The target is restriction endonuclease subunit S from an unclassified Olsenella, possibly just one domain of it.

Target sequence: MKIEDICTRICSGGTPKSGKAEYYENGTIPWLNTKEINFNRIQATETFITEEGLNNSSAKWIKPHAVIVAMYGATAGRVAVAETPLTTNQACCNLEVDETIADYRYIYYWGWYRFSVPFSLGCKG

Starting nanobody, numbered sequentially along the chain: EVQLVESGGGLVQTGDSLRLSCAASGSTSRFIFAAWFRQAPGKQRELVARVMEGFPPAYADFAKVRFTISRDTAKQTVYLQMSSLRPEDTAVYYCAVPDGTDEYWGQGTQVTVSS

Computed backbone of the complex, before any changes:
Amino acid sequence: MKIEDICTRICSGGTPKSGKAEYYENGTIPWLNTKEINFNRIQATETFITEEGLNNSSAKWIKPHAVIVAMYGATAGRVAVAETPLTTNQACCNLEVDETIADYRYIYYWGWYRFSVPFSLGCKG
Amino acid sequence: EVQLVESGGGLVQTGDSLRLSCAASGSTSRFIFAAWFRQAPGKQRELVARVMEGFPPAYADFAKVRFTISRDTAKQTVYLQMSSLRPEDTAVYYCAVPDGTDEYWGQGTQVTVSS
């Protein structure tokens, strides 16, 4: 059984243009950065974006219980679980598990092992 | 319910070895998966080593040469053998054991490596 066979969607997120304050200031939409991924459950994010930021970027809503993998740089291979609806930056690979087929917690703990070694997820969409 | 107790930490000198133990008590844990994490003061928690039944152990880069994770399923215990310890290994070490849909963590054991 391959990971894509047990997910409803595998996707990356997006980063609203950082020079546009209207995409961030007074935002209420949780927006996860890879620095917050560290084998944990995500209840809240440090950064928020606005509806305008969401609508003008590749950021997209990710369902609770998604398993989120950091893809690049110093955090690569760290894993977290979304506990609330949220969006992510483009460096996150979001595995939305089909809970009618698999328990997302098994996928999350398997990810503690699997993604701490070199990997490829094909998370372009 | 499973309870995890780490032991084996302490104050040692650079170059010393320590073996940490993580013992499970309570009903049934098959130790299908186990991991060691550490957290130094002022730093984020980091994964040190993990083992999964049927697969070779895996390690963080800083641990690959000097640390060995192993399991004794009969004793429901996971070990972390640490050798050639350095001051930067100073941290609280935690074991974590997912079991089914539950996640168990110990209280941690302090390792302090003096120069």

All structures and binding outcomes here are computed predictions, with no experiments behind them.

## Mutant 1: Positions 56, 98 and 101

With Pro56Ile in CDR2 and Pro98Lys and Thr101His in CDR3, the binder is predicted to hold the target less firmly. Neither version settles into a reliable pose, so contacts cannot explain the drop. The starting sequence remains the working design.

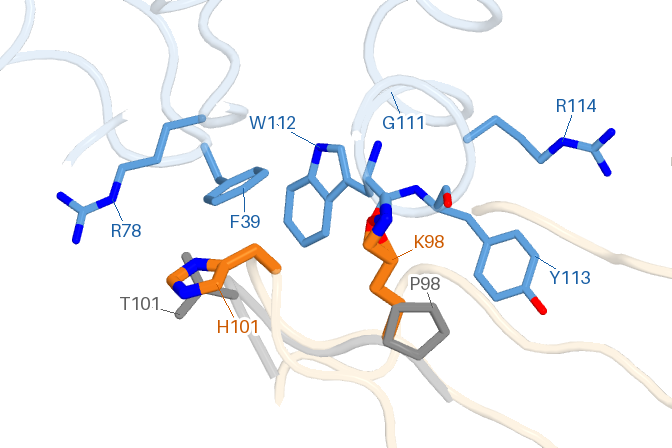
Thr101His and Pro98Lys near target Trp112 and Tyr113, with the old binder overlaid on the new pose (old side chains gray, new ones orange, target residues blue). Here and below, any dashes link polar atoms that lie close in one sampled model; a bond that most other predictions lack is treated as absent in the text.

## Mutant 2: Position 50

Arg50Thr, in CDR2, sends predicted binding up. A credible pose emerges, with Thr50 against target Trp112 and Tyr113. Trading a long, charged side chain for a compact one may let these rings approach the binder. This becomes the working design.

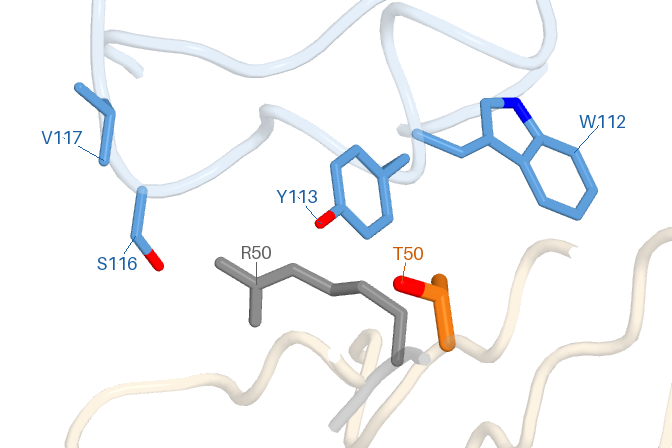
Arg50Thr beside target Trp112 and Tyr113.

## Mutant 3: Positions 55, 59 and 102

From what the model says, Phe55Tyr and Tyr59Val in CDR2, with Asp102Gly in CDR3, likely enhance binding greatly. Residue 55 keeps touching target Tyr113 and exchanges its Trp110 contact for a hydrogen bond to Tyr106, plausibly through the added hydroxyl. Gly102 forms a backbone hydrogen bond to target Tyr109, which the aspartate only grazed, while residue 59 loses one to Ser116. No single mutation can claim the gain, and all three carry forward.

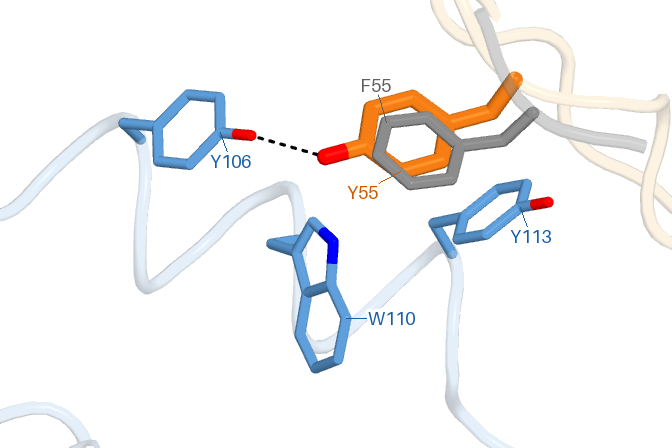
Phe55Tyr among target Tyr106, Trp110 and Tyr113.

## Mutant 4: Positions 33, 102 and 103

Phe33Leu in CDR1, with Gly102Asp and Glu103Asp in CDR3, produces tighter predicted binding. Leu33 keeps the contacts with target Tyr109 and Trp112 and adds Tyr113. The restored Asp102 shifts its backbone hydrogen bond from target Tyr109 to Arg41. The shorter acid at 103 preserves a salt bridge to Arg41, but now packs against and hydrogen-bonds to Tyr108, leaving Tyr109 and Trp112.

Binder Ile32 and Met52 also gain contacts with target tyrosines, suggesting a snugger fit overall. This is the new working design.

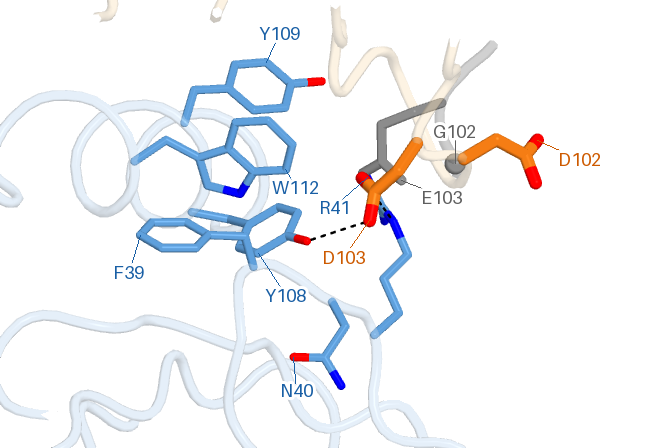
Glu103Asp and Gly102Asp near target Arg41, Tyr108 and Tyr109.

## Mutant 5: Position 103

The binder bearing Asp103Leu falls far below the working design in predicted binding. Leucine resembles aspartate in size but can form neither the salt bridge to target Arg41 nor the hydrogen bond to Tyr108, and it touches only Trp112. Binder Ile32 and Leu33 lose contacts too, so the acid probably helps seat the wider interface. Asp103 stays.

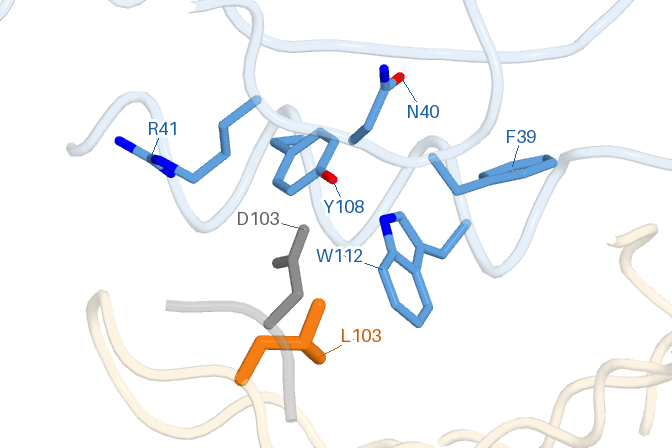
Asp103Leu near target Arg41, Tyr108 and Trp112.

## Mutant 6: Positions 56, 101 and 103

With Pro56Tyr, Thr101Asp and Asp103His, the modelled grip is much weaker, and the set is dropped. Tyr56 retains the backbone hydrogen bond to target Tyr113. His103 still hydrogen-bonds to Tyr108 but lacks the salt bridge to Arg41, which Asp101 now supplies. Moving the charge apparently does not compensate in this combination, where binder Ile32 and Met52 also lose target Tyr109.

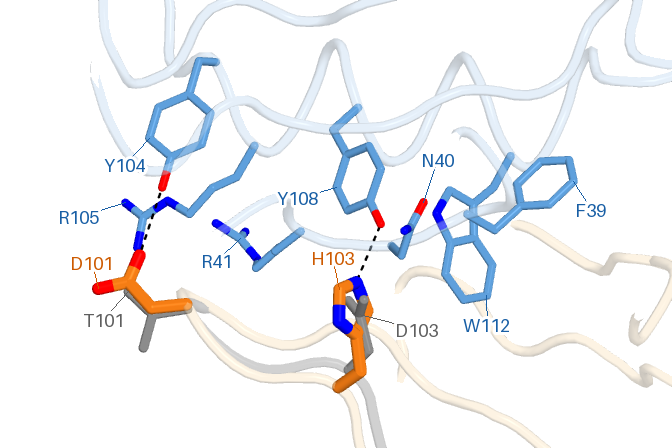
Asp103His and Thr101Asp around target Arg41, Tyr104 and Tyr108.

## Mutant 7: Position 33

After Leu33Ile, predicted binding stays about where it was. Isoleucine touches the same target trio of Tyr109, Trp112 and Tyr113, suggesting that either branched hydrophobic side chain fits. With no clear gain, the working design keeps leucine.

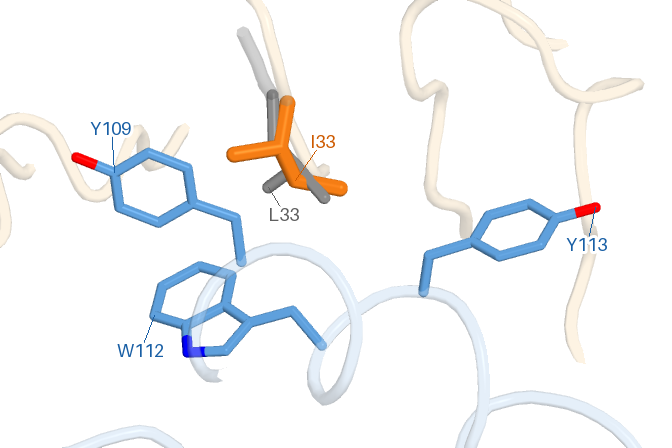
Leu33Ile against target Tyr109, Trp112 and Tyr113.

## Mutant 8: Positions 50, 52 and 98

According to the model, Thr50Val, Met52Tyr and Pro98Tyr likely diminish binding sharply. Val50 still meets target Tyr113, and Tyr52 touches the same four aromatics as methionine. Tyr98, however, gives up proline's contacts with target Tyr108 and Trp112 and reaches Arg105, while binder Gly100 loses its backbone bond to Arg41. A displaced CDR3 could be responsible. None of the three is kept.

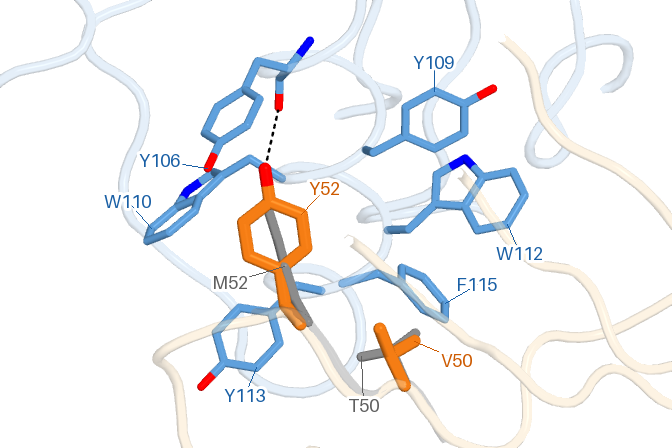
Met52Tyr and Thr50Val beside target Tyr106, Tyr109, Trp110 and Tyr113.

## Mutant 9: Positions 33, 59 and 102

What Leu33Ile, Val59Ile and Asp102Pro produce is far weaker predicted binding. Residue 33 slides from target Trp112 and Tyr113 toward Arg105 and Tyr106, Ile59 makes no lasting contact, and Pro102 loses the backbone bond to Arg41. Since Leu33Ile was harmless alone, suspicion falls on its companions, especially a proline that could constrain CDR3. The working design stands.

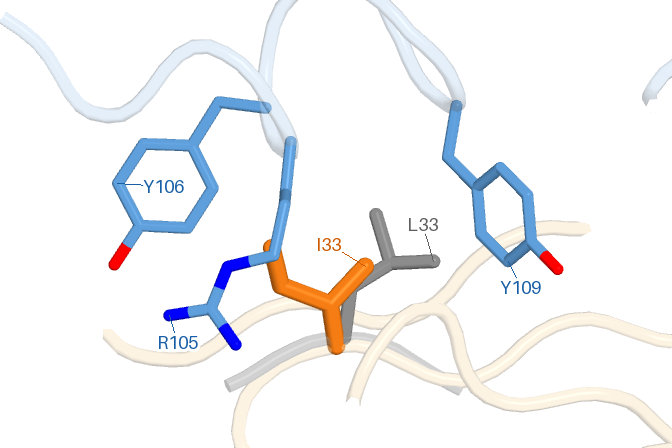
Leu33Ile near target Arg105, Tyr106 and Tyr109, with the old binder overlaid on the new pose.

## Mutant 10: Position 98

The binder carrying Pro98Leu is predicted to bind far less well than the working design. Leucine keeps target Tyr109 and Trp112 but loses Tyr108, and binder Gly100 and Thr101 both lose their backbone bonds to Arg41. Proline's rigid ring likely does two jobs, nestling among aromatics and shaping the loop that follows. It stays.

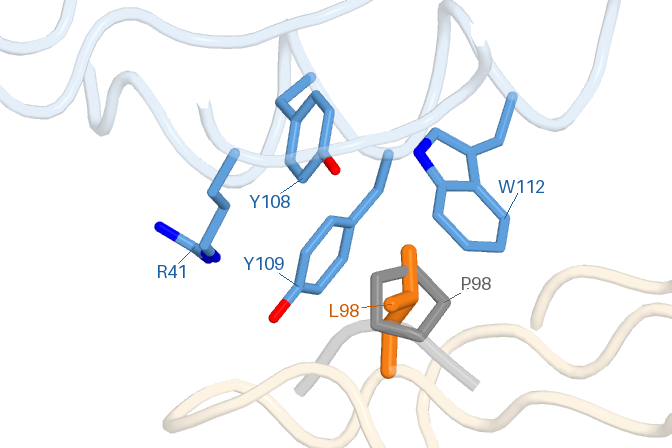
Pro98Leu near target Arg41, Tyr108, Tyr109 and Trp112.

## Mutant 11: Positions 32, 33 and 100

With Ile32Phe, Leu33Tyr and Gly100Tyr, the binder is expected to hold on far less firmly. No dependable pose remains. The original CDR1 pair packed against target aromatics, and Gly100 made backbone bonds to target Arg41 and Tyr109. Three added rings may be too much bulk here, and they are discarded.

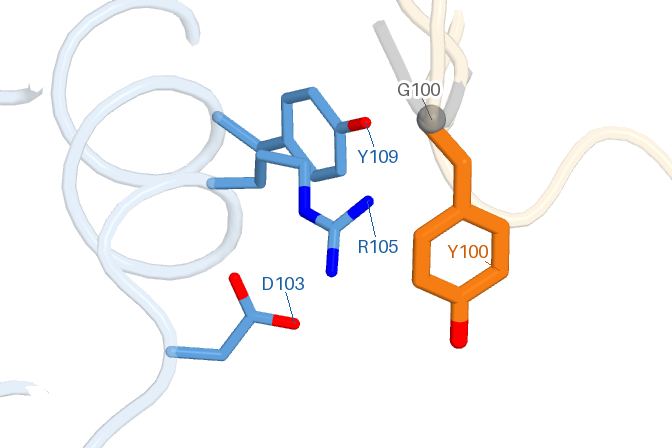
Gly100Tyr near target Arg105 and Tyr109.

## Mutant 12: Positions 32, 56 and 101

For Ile32Pro, Pro56Ala and Thr101Leu, computed binding goes down. Residues 56 and 101 keep their backbone bonds to target Tyr113 and Arg41, respectively, but Pro32 loses Tyr106. Binder Met52, Pro98 and Asp102 each shed a contact as well, hinting at a general loosening. The working design is unchanged.

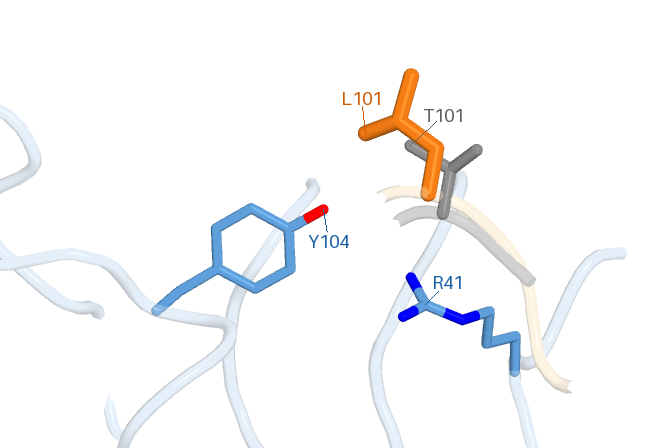
Thr101Leu beside target Arg41 and Tyr104.

## Mutant 13: Positions 52, 55 and 56

The model suggests that Met52Trp, Tyr55Trp and Pro56Tyr diminish binding. All three CDR2 positions keep their partners, including target Tyr113. Yet binder Ile32 loses target Tyr106 and Tyr109, and binder Pro98 loses Tyr108. The larger rings may hold the other loops away from the surface, and none is adopted.

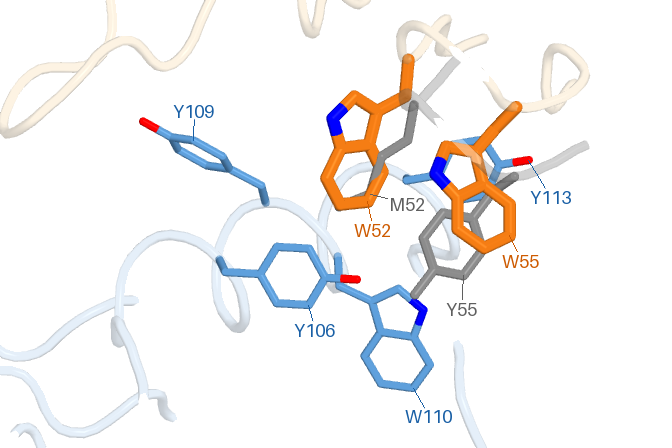
Met52Trp and Tyr55Trp against target Tyr106, Tyr109, Trp110 and Tyr113.

## Mutant 14: Positions 99, 100 and 102

Asp99Pro, Gly100Tyr and Asp102Glu yield much weaker predicted binding, with no trustworthy pose. Asp99 only brushed the target, but residues 100 and 102 both bonded to target Arg41 through their backbones. Adding a proline and removing a glycine could prevent the loop shape those bonds need. The set is dropped.

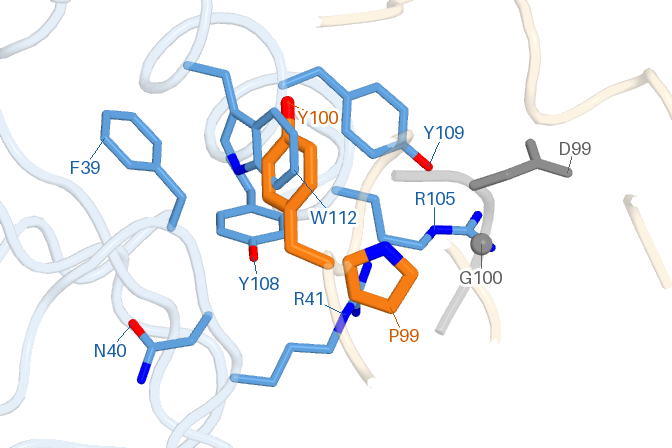
Gly100Tyr and Asp99Pro near target Arg41 and Tyr109, with the mutant overlaid on the earlier design's pose.

## Mutant 15: Position 103

The binder bearing Asp103Ser lags far behind the working design in predicted binding. Serine loses the links to target Arg41 and Tyr108 and merely grazes Trp112, while neighboring binder Asp102 also lets go of Arg41. Together with the leucine result, this suggests that the site needs aspartate's charge and reach, beyond simple polarity or size. Asp103 remains.

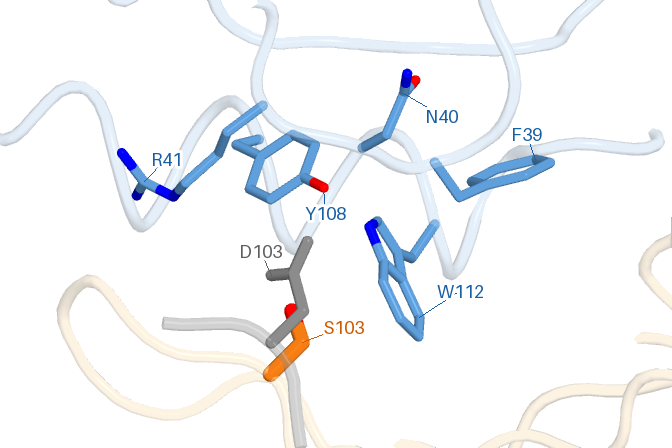
Asp103Ser near target Arg41, Tyr108 and Trp112.

## Mutant 16: Positions 50, 55 and 102

With Thr50Trp, Tyr55Gln and Asp102Leu, the predicted hold is far looser, and the pose becomes uncertain. Thr50 and Tyr55 both rested against target Tyr113, and Asp102 bonded to Arg41. Tryptophan may crowd a spot where shrinking arginine helped, though its effect is not isolated. Nothing carries forward.

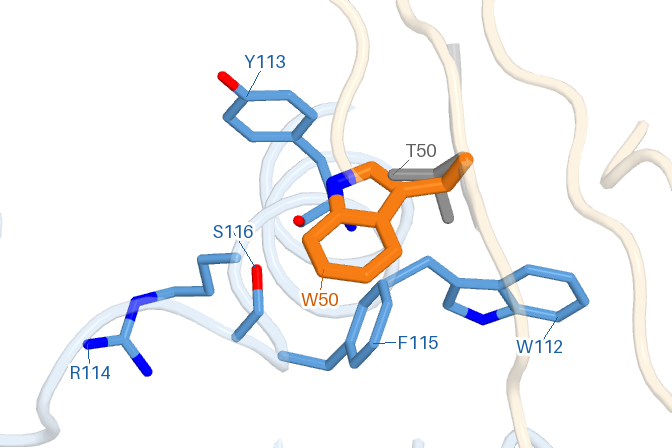
Thr50Trp near target Trp112 and Tyr113, with the mutant overlaid on the earlier design's pose.

## Mutant 17: Positions 50, 59 and 103

Thr50Tyr, Val59Leu and Asp103His send predicted binding steeply down. The binder docks differently: Tyr50 leaves target Tyr113 for Arg105, Tyr106 and Tyr109, while His103 leaves Arg41 and Tyr108 for Met1, Tyr106 and Trp110. Leu59 finds no stable partner. Extra bulk at 50 and the missing acid may jointly disfavor the earlier pose. The working design stands.

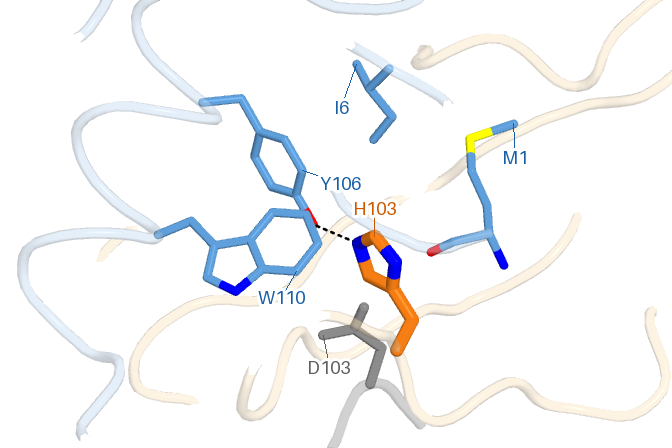
Asp103His near target Met1, Tyr106 and Trp110, with the old binder overlaid on the new pose.

## Mutant 18: Positions 56, 102 and 103

By the model's account, Pro56Ile, Asp102Gly and Asp103Ser likely weaken binding severely. No reliable pose replaces the one linking these positions to target Tyr113, Arg41 and Tyr108. Glycine at 102 appeared in an earlier working design, whereas Asp103Ser was costly alone, making the lost acid at 103 the likeliest cause. All three are set aside.

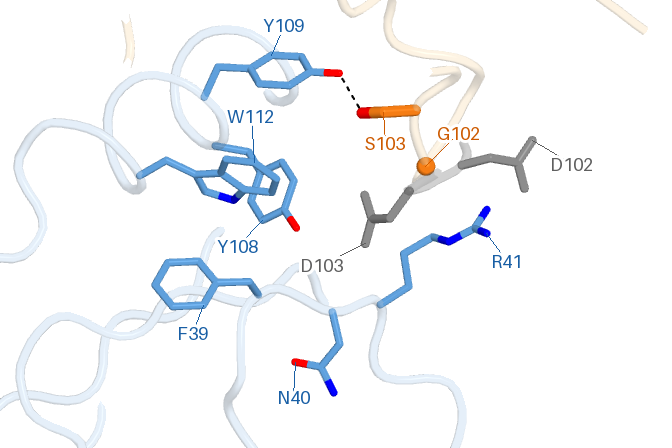
Asp103Ser and Asp102Gly near target Arg41, Tyr108 and Tyr109.

## Mutant 19: Positions 33, 55 and 103

Leu33Asn, Tyr55Arg and Asp103Thr produce far weaker computed binding, and are not kept. Arg55 still lies against target Tyr113, but polar Asn33 loses all three of leucine's aromatic partners. Thr103 touches only target Trp112, forfeiting Arg41 and Tyr108. The hydrophobic packing and the salt bridge probably both figure in the loss.

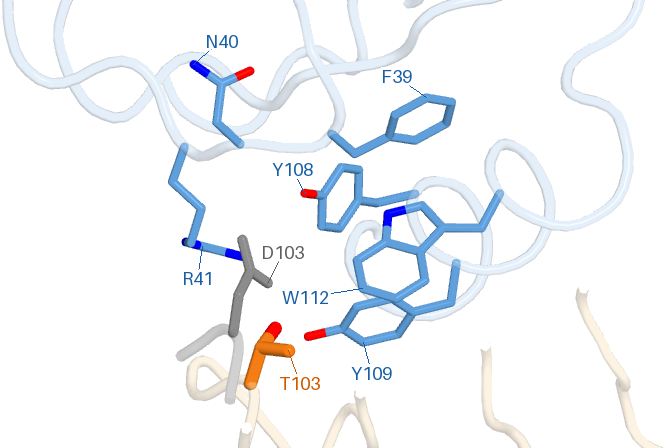
Asp103Thr near target Arg41, Tyr108 and Trp112.

## What this target wants

The best design is mutant 4, with a confidently modelled interface and far better predicted binding than the start. It carries Phe33Leu, Arg50Thr, Phe55Tyr, Tyr59Val and Glu103Asp, with residue 102 back at its original aspartate.

Final sequence: EVQLVESGGGLVQTGDSLRLSCAASGSTSRFILAAWFRQAPGKQRELVATVMEGYPPAVADFAKVRFTISRDTAKQTVYLQMSSLRPEDTAVYYCAVPDGTDDYWGQGTQVTVSS

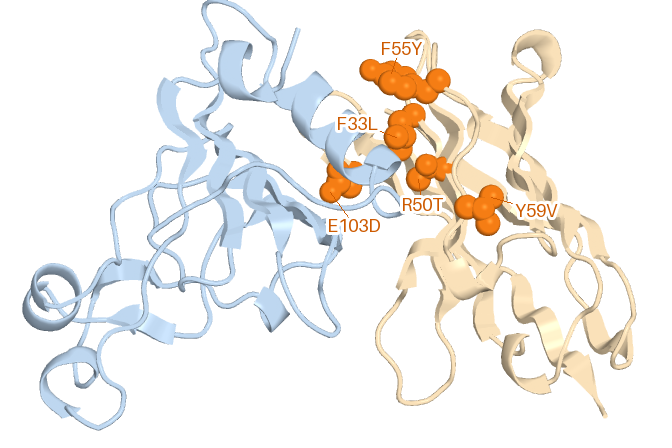
The final complex, with the target pale blue, the binder pale orange and side chains that differ from the start as orange spheres.

The predictions favor covering the target's helical aromatic patch (Tyr106, Tyr108, Tyr109, Trp110, Trp112 and Tyr113) with mostly modest-sized side chains. On the binder, that means isoleucine at 32, leucine or isoleucine at 33, a compact threonine at 50 and a flexible methionine at 52, with Tyr55 against target Tyr113. Framework residues extend the contact, with binder Phe37 and Trp105 on target Trp112, and binder Leu47 on target Phe39 and Phe115.

They also favor a CDR3 shaped around target Arg41. Binder Pro98 appears to position residues 100 to 102 for backbone hydrogen bonds, while Asp103 pairs with the arginine and hydrogen-bonds to target Tyr108.

The clearest things to avoid are removing the acid at 103, replacing Pro98 and restoring arginine at 50. Larger rings at 32, 33, 50, 52 or 100 also look unfavorable, though that evidence comes from combined mutations.